Student: The target is muconolactone delta-isomerase from Mycobacteriaceae: MSSIGFVVPVPAGKEQADREWMSALDGEKRAEYLTEWKKAGFKHHTVWQQQTPNGTVDIVYLEADDIPTAMQAVTSSDSPFHQWFRERVRDVHDLDLTQQNPPTPTLLHDASF

The starting minibinder is: NPFRYRRFGISEEQYKRAKAIFERELRREKERNGVTEEEEKQARSYFEWNIATMGVLGLPIDQ

This is the structural model for those sequences.
Amino acid sequence: MSSIGFVVPVPAGKEQADREWMSALDGEKRAEYLTEWKKAGFKHHTVWQQQTPNGTVDIVYLEADDIPTAMQAVTSSDSPFHQWFRERVRDVHDLDLTQQNPPTPTLLHDASF
Amino acid sequence: NPFRYRRFGISEEQYKRAKAIFERELRREKERNGVTEEEEKQARSYFEWNIATMGVLGLPIDQ
């Protein structure tokens, strides 16, 4: 099991749109999301939206047995759901997941109880 | 695109300075160690993502 966390910028004025598309993953897109992301190998997906004095970021946490392999589906799959997901990221974050990826963070500590 | 980076809290002038610093550092790395085409593409992707993130966090991007 591998995990990764990273920060995604939220352009000014996109904060509500960001919350709405995230909630669609528990709503009208839930069935497709669970099917496609489980098939890609994801085991856990959490997104927090954090406001700061200067702007807003999302904090993303992912688990999968093989993170690089699971991410290939998000960046490259032609399924309608993965295309929709990339379109949401482009509209909300002004990022193109087919060309851009987050820097790889350094894991400093990991404990289970 | 200057309008694009404004929503991340970055002025066109700040972006141009940050980009110039990045291009200078990339050129130095190419001269020192060489850089493959894939490595350069990844570095440019990281730059765009990091600049946007630093902008929304209010961190200096052009130093």

Tutor: Every structure and outcome here is a computed prediction, with no lab measurement behind it.

Student: What does the swap R7L do to the binder?

Tutor: R7 sits in a loop, against the target's P11 and near its like-charged K14, and shares a backbone hydrogen bond with target A12. The candidate is predicted to bind worse, with no reliable placement on the target. Perhaps this site prefers a polar tip to leucine's hydrocarbon. The starting design remains our reference, the best so far.

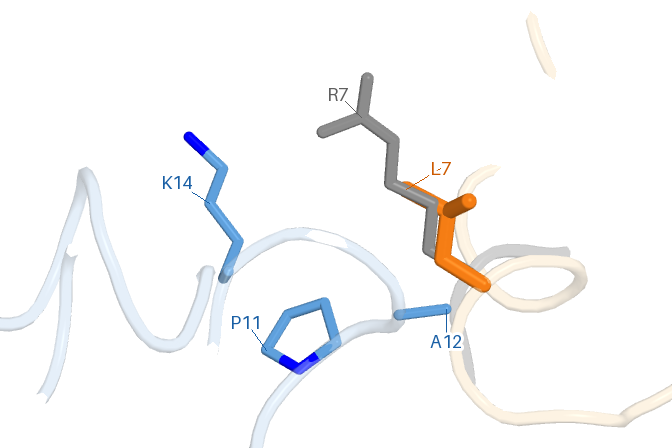
R7L beside target P11, A12 and K14, with the old side chain gray, the new one orange and target residues blue. These views use one predicted model apiece and draw its polar contacts as dashes; the text goes by what most predictions agree on, which may be fewer bonds.

Student: How about L57A?

Tutor: L57, in the binder's second helix, rests against V57 on a target strand. Predicted binding is worse, and the complex becomes uncertain. Alanine is probably too short to keep that hydrophobic contact.

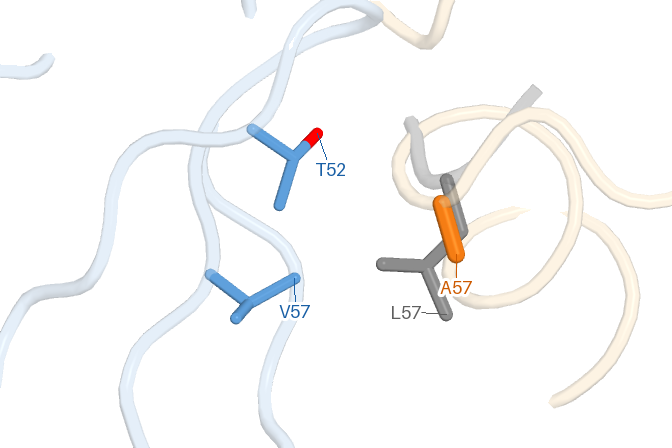
L57A with target T52 and V57.

Student: And K19E, a charge reversal?

Tutor: K19 lies in the first helix and has no consistent contact with the target. The candidate is predicted to bind about as well as the reference. Glutamate makes no lasting contact either, which likely explains the indifference. The reference stands.

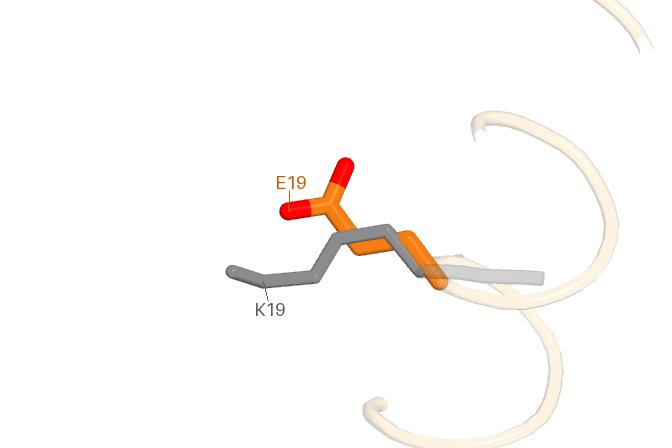
K19E, with no target residue near enough to draw.

Student: What if K19E comes with R7K and Y46D?

Tutor: R7 has the contacts around target P11 and A12, K19 has none, and Y46, in the second helix, lies against target P102 and P103. This candidate is predicted to bind better, so all three swaps enter the reference. K7 keeps P11 and forms a salt bridge with target D94, while D46 touches only P103. The new charge pair may help, but although K19E alone was neutral, we cannot divide the credit.

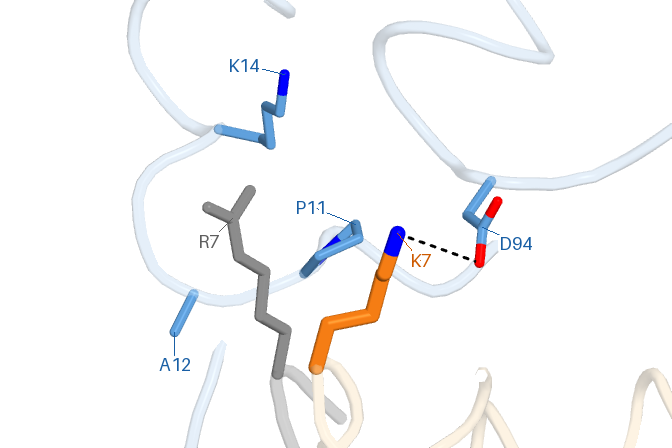
R7K with target P11, A12, K14 and D94.

Student: What about W49H, A52Q and T53I together?

Tutor: All are in the second helix. W49 nestles among target F6, V8, L95, L97 and N101 through P103, and hydrogen-bonds to the backbone of target V7. A52 touches target P9, and T53 touches V7. The prediction is for far worse binding, with no dependable arrangement of the pair. Histidine probably underfills tryptophan's largely hydrophobic site, though the other swaps could also contribute.

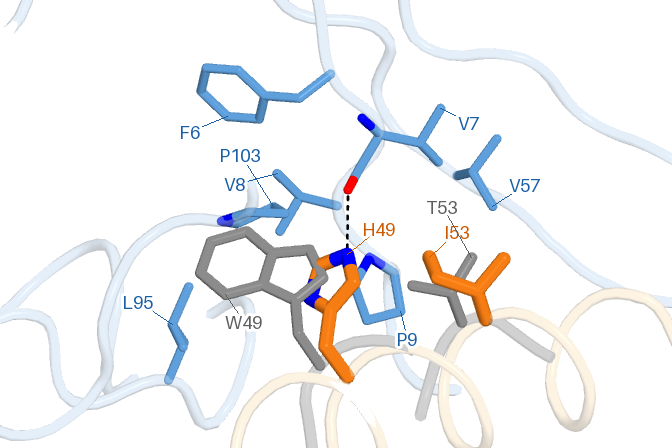
W49H and T53I among target F6, V7, V8, P9, V57, L95 and P103.

Student: How does D46F fare?

Tutor: The binder's D46 touches just target P103. With phenylalanine, it is predicted to bind worse. The ring reaches target N101, P102 and P103, and binder E48 gains a hydrogen bond to target Q100, but binder F8 loses target D94 and W49 loses target F6. A bulky ring here may shift the binder at the expense of other contacts. We keep aspartate.

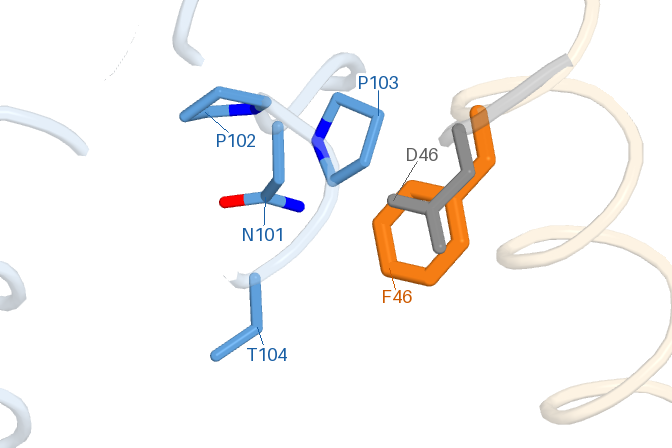
D46F beside target N101, P102, P103 and T104.

Student: What happens with F8L, A52V and L57P?

Tutor: F8, in the binder's loop, lies against target P9, P11 and D94. A52 meets target P9, and L57 meets target V57. This trio is predicted to bind far worse, and its position is unresolved. Leucine lacks the flat ring that suits proline surfaces, valine may crowd P9, and proline tends to disrupt helices. Any of these could be responsible.

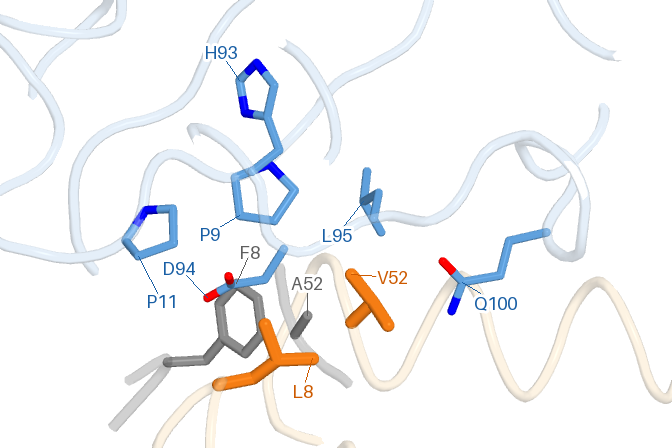
F8L and A52V with target P9, P11, H93, D94, L95 and Q100.

Student: And R4V, W49Y and G58N?

Tutor: The loop residue R4 holds target D94 through a salt bridge and a hydrogen bond to its backbone. W49 fills its hydrophobic site, and G58, in a loop, grazes target N54. Far worse binding is predicted, without a trustworthy complex. Valine cannot pair with a charge, and tyrosine cannot reproduce tryptophan's shape or ring NH, so two anchors may be weakened at once.

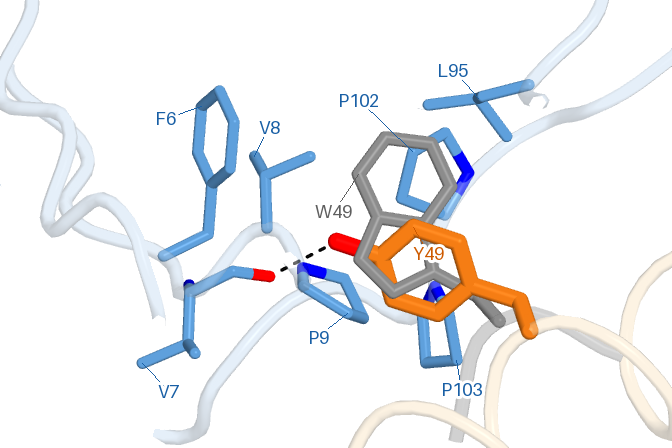
W49Y among target F6, V7, V8, P9, L95, P102 and P103.

Student: What about R4W, K7N and L57S?

Tutor: R4 and K7 both form salt bridges with target D94, K7 also touches target P11, and L57 covers target V57. The candidate is predicted to bind far worse and finds no convincing placement. It removes both positive partners of D94 and puts a small polar group at a hydrophobic contact, all plausible costs that we cannot separate.

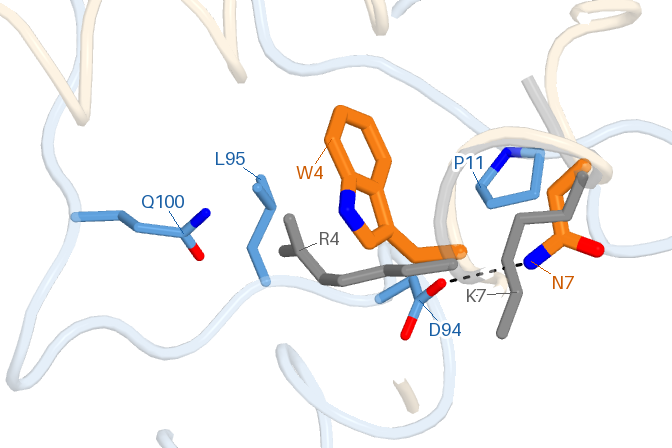
K7N and R4W with target P11, D94, L95 and Q100.

Student: What do N1S and Y15F do?

Tutor: Neither N1, at the binder's tip, nor Y15, in the first helix, touches the target consistently. Predicted binding is better, and both swaps join the reference. The new residues make no regular contact either. Binder E48 gains a hydrogen bond to target Q100, but that also appeared with D46F, so the contacts do not really explain the gain.

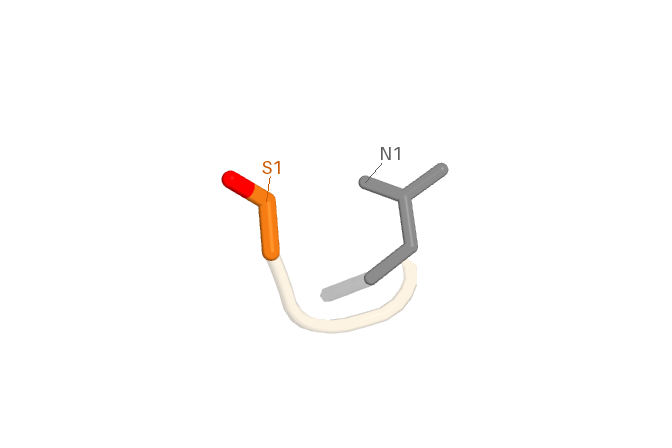
N1S, with no target residue close enough to show.

Student: And R6E?

Tutor: R6 is in the binder's loop, with no persistent target contact. This candidate is predicted to bind far better and becomes the reference. E6 stays clear of the target too, but its neighbors rearrange. R4 now lies against target R90 and D94, giving up its hydrogen bond to the D94 backbone, and F8 gains target H93. K7 loses P11 and its salt bridge, so that bridge seems dispensable. An acid in this positively charged loop may ease internal repulsion and let it settle differently.

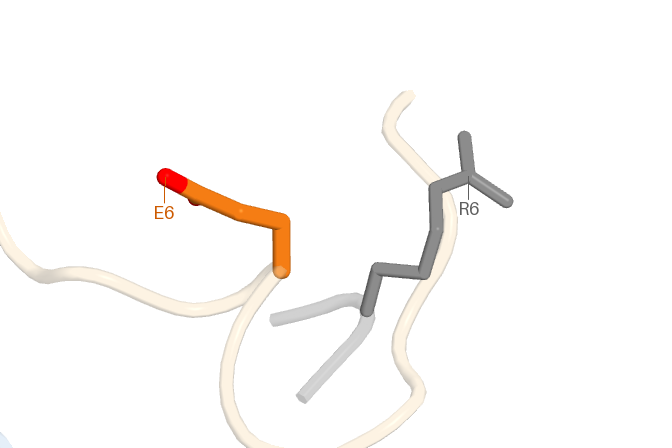
R6E, with no target residue within drawing range.

Student: How does L57V compare?

Tutor: The binder's L57 still leans on the target's V57. Valine there is predicted to bind far worse. It only brushes the target's valine, and binder R4 loses its packing against target D94. As with alanine, a shorter side chain seems to lack the reach, even though it is hydrophobic.

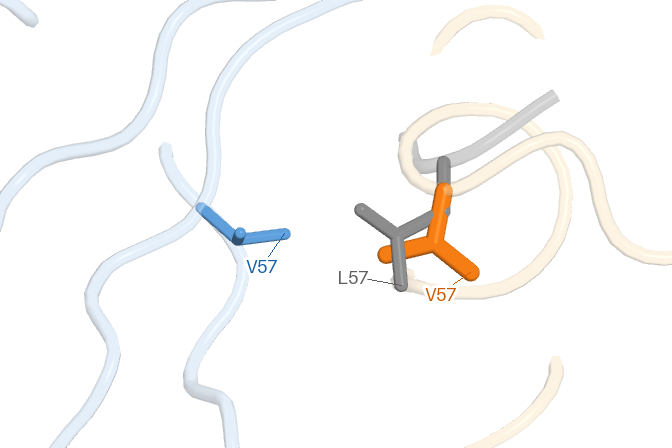
L57V beside target V57, with the old binder overlaid on the new pose.

Student: What about K7F, F8H and L57S?

Tutor: K7 touches target D94, F8 fits among target P9, P11, H93, D94 and L95, and L57 meets target V57. Binding is predicted to be far worse, with no clear docking position. Shortening L57 has already hurt on its own, so serine is a suspect, but a more polar ring at 8 or the lost charge at 7 could matter too.

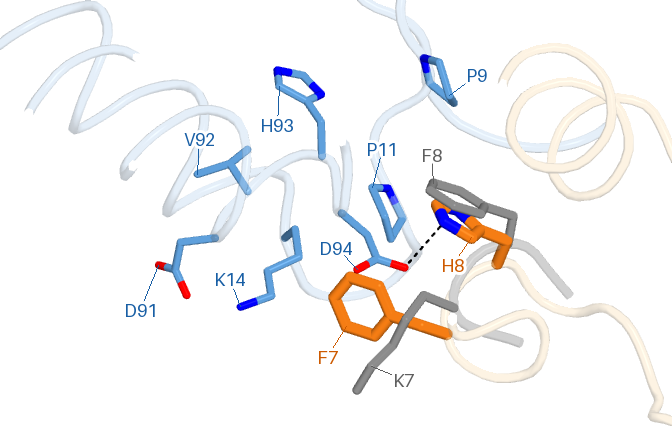
F8H and K7F with target P9, P11, K14, D91, V92, H93 and D94.

Student: And W49M alone?

Tutor: W49 hydrogen-bonds to the backbone of target V7 and contacts target V8, P9, L95, L97 and Q100 through P103. Methionine is predicted to bind far worse, leaving the complex ill-defined. This isolates the position: a flexible hydrophobic chain apparently cannot replace the broad ring and its hydrogen bond donor. The histidine and tyrosine candidates fit that reading.

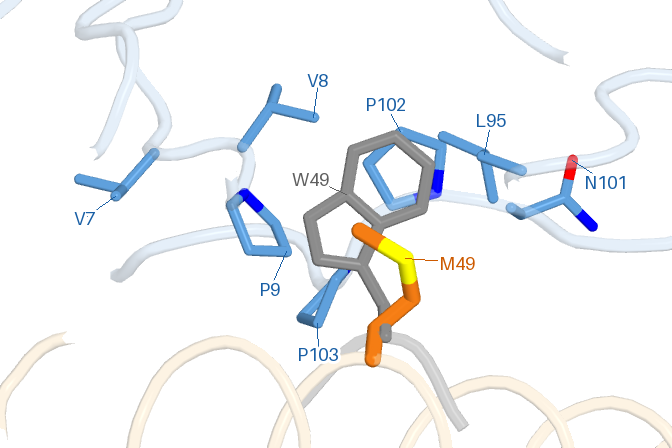
W49M among target V7, V8, P9, L95, N101, P102 and P103.

Student: What comes of P2K, S45R and V56I?

Tutor: P2, in the loop, skims target R90. In the second helix, S45 hydrogen-bonds to the backbone of target N101, and V56 sits against target P9, G55 and T56. Together the swaps are predicted to bind far worse, and no placement is credible. Lysine might repel R90, while arginine and isoleucine might crowd snug sites, but none is tried alone.

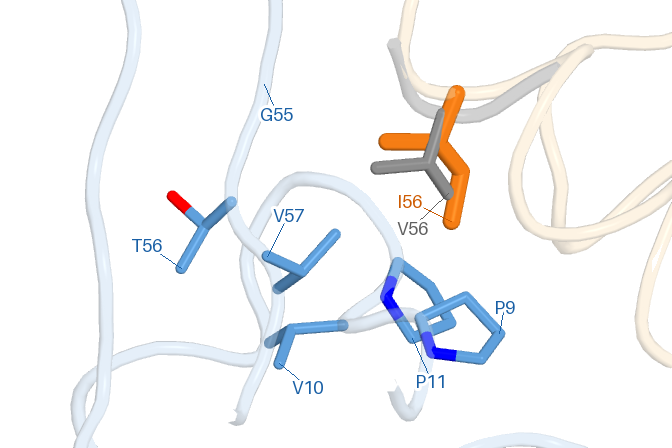
V56I near target P9, V10, P11, G55, T56 and V57, with the variant overlaid on the earlier design's pose.

Student: And R4K, L57E and G58E?

Tutor: R4 forms a salt bridge with target D94 and, despite their like charges, lies along target R90, hydrogen-bonding to its backbone. L57 touches target V57, and G58 is just within reach of target N54. The candidate is predicted to bind far worse, with its position in doubt. Glutamate probably suits the valine contact poorly, and lysine keeps arginine's charge but offers fewer hydrogen bonds. The blame cannot be assigned.

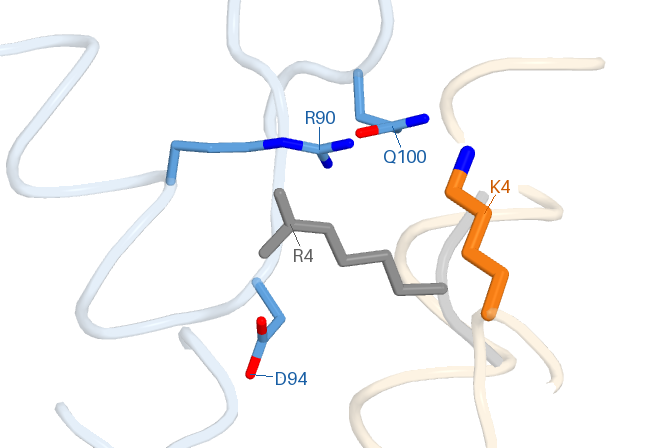
R4K with target R90, D94 and Q100, with the variant overlaid on the earlier design's pose.

Student: Which design comes out best overall?

Tutor: The reference carrying N1S, R6E, R7K, Y15F, K19E and Y46D: SPFRYEKFGISEEQFKRAEAIFERELRREKERNGVTEEEEKQARSDFEWNIATMGVLGLPIDQ

It is predicted to bind far better than the start, with a confidently modelled interface. In this complex, its S1 also hydrogen-bonds to target R90 and D96.

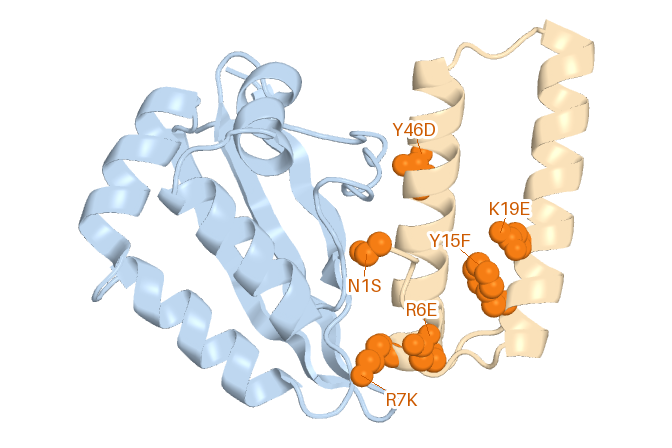
The whole final complex, with the target pale blue, the binder pale orange and side chains that differ from the start as orange spheres.

Student: So what does this target want from a binder?

Tutor: The predictions favor tryptophan at binder position 49, between the target's V7 to P9 strand and its L95 to P103 loop, and leucine at 57, long enough to reach target V57. Single swaps support both.

With less certainty, since they change only in groups, they favor arginine at 4 for target D94 and R90, phenylalanine at 8 against target P9 and P11, and compact residues at 45, 52 and 56. Binder Q42, S45 and E48 add hydrogen bonds along target Q100 and N101. Position 7 does well with lysine, 46 with aspartate, and 6 with glutamate, even without direct contact.

The changes to avoid, by these predictions, are replacing W49, shortening L57, putting leucine at 7 and putting phenylalanine at 46.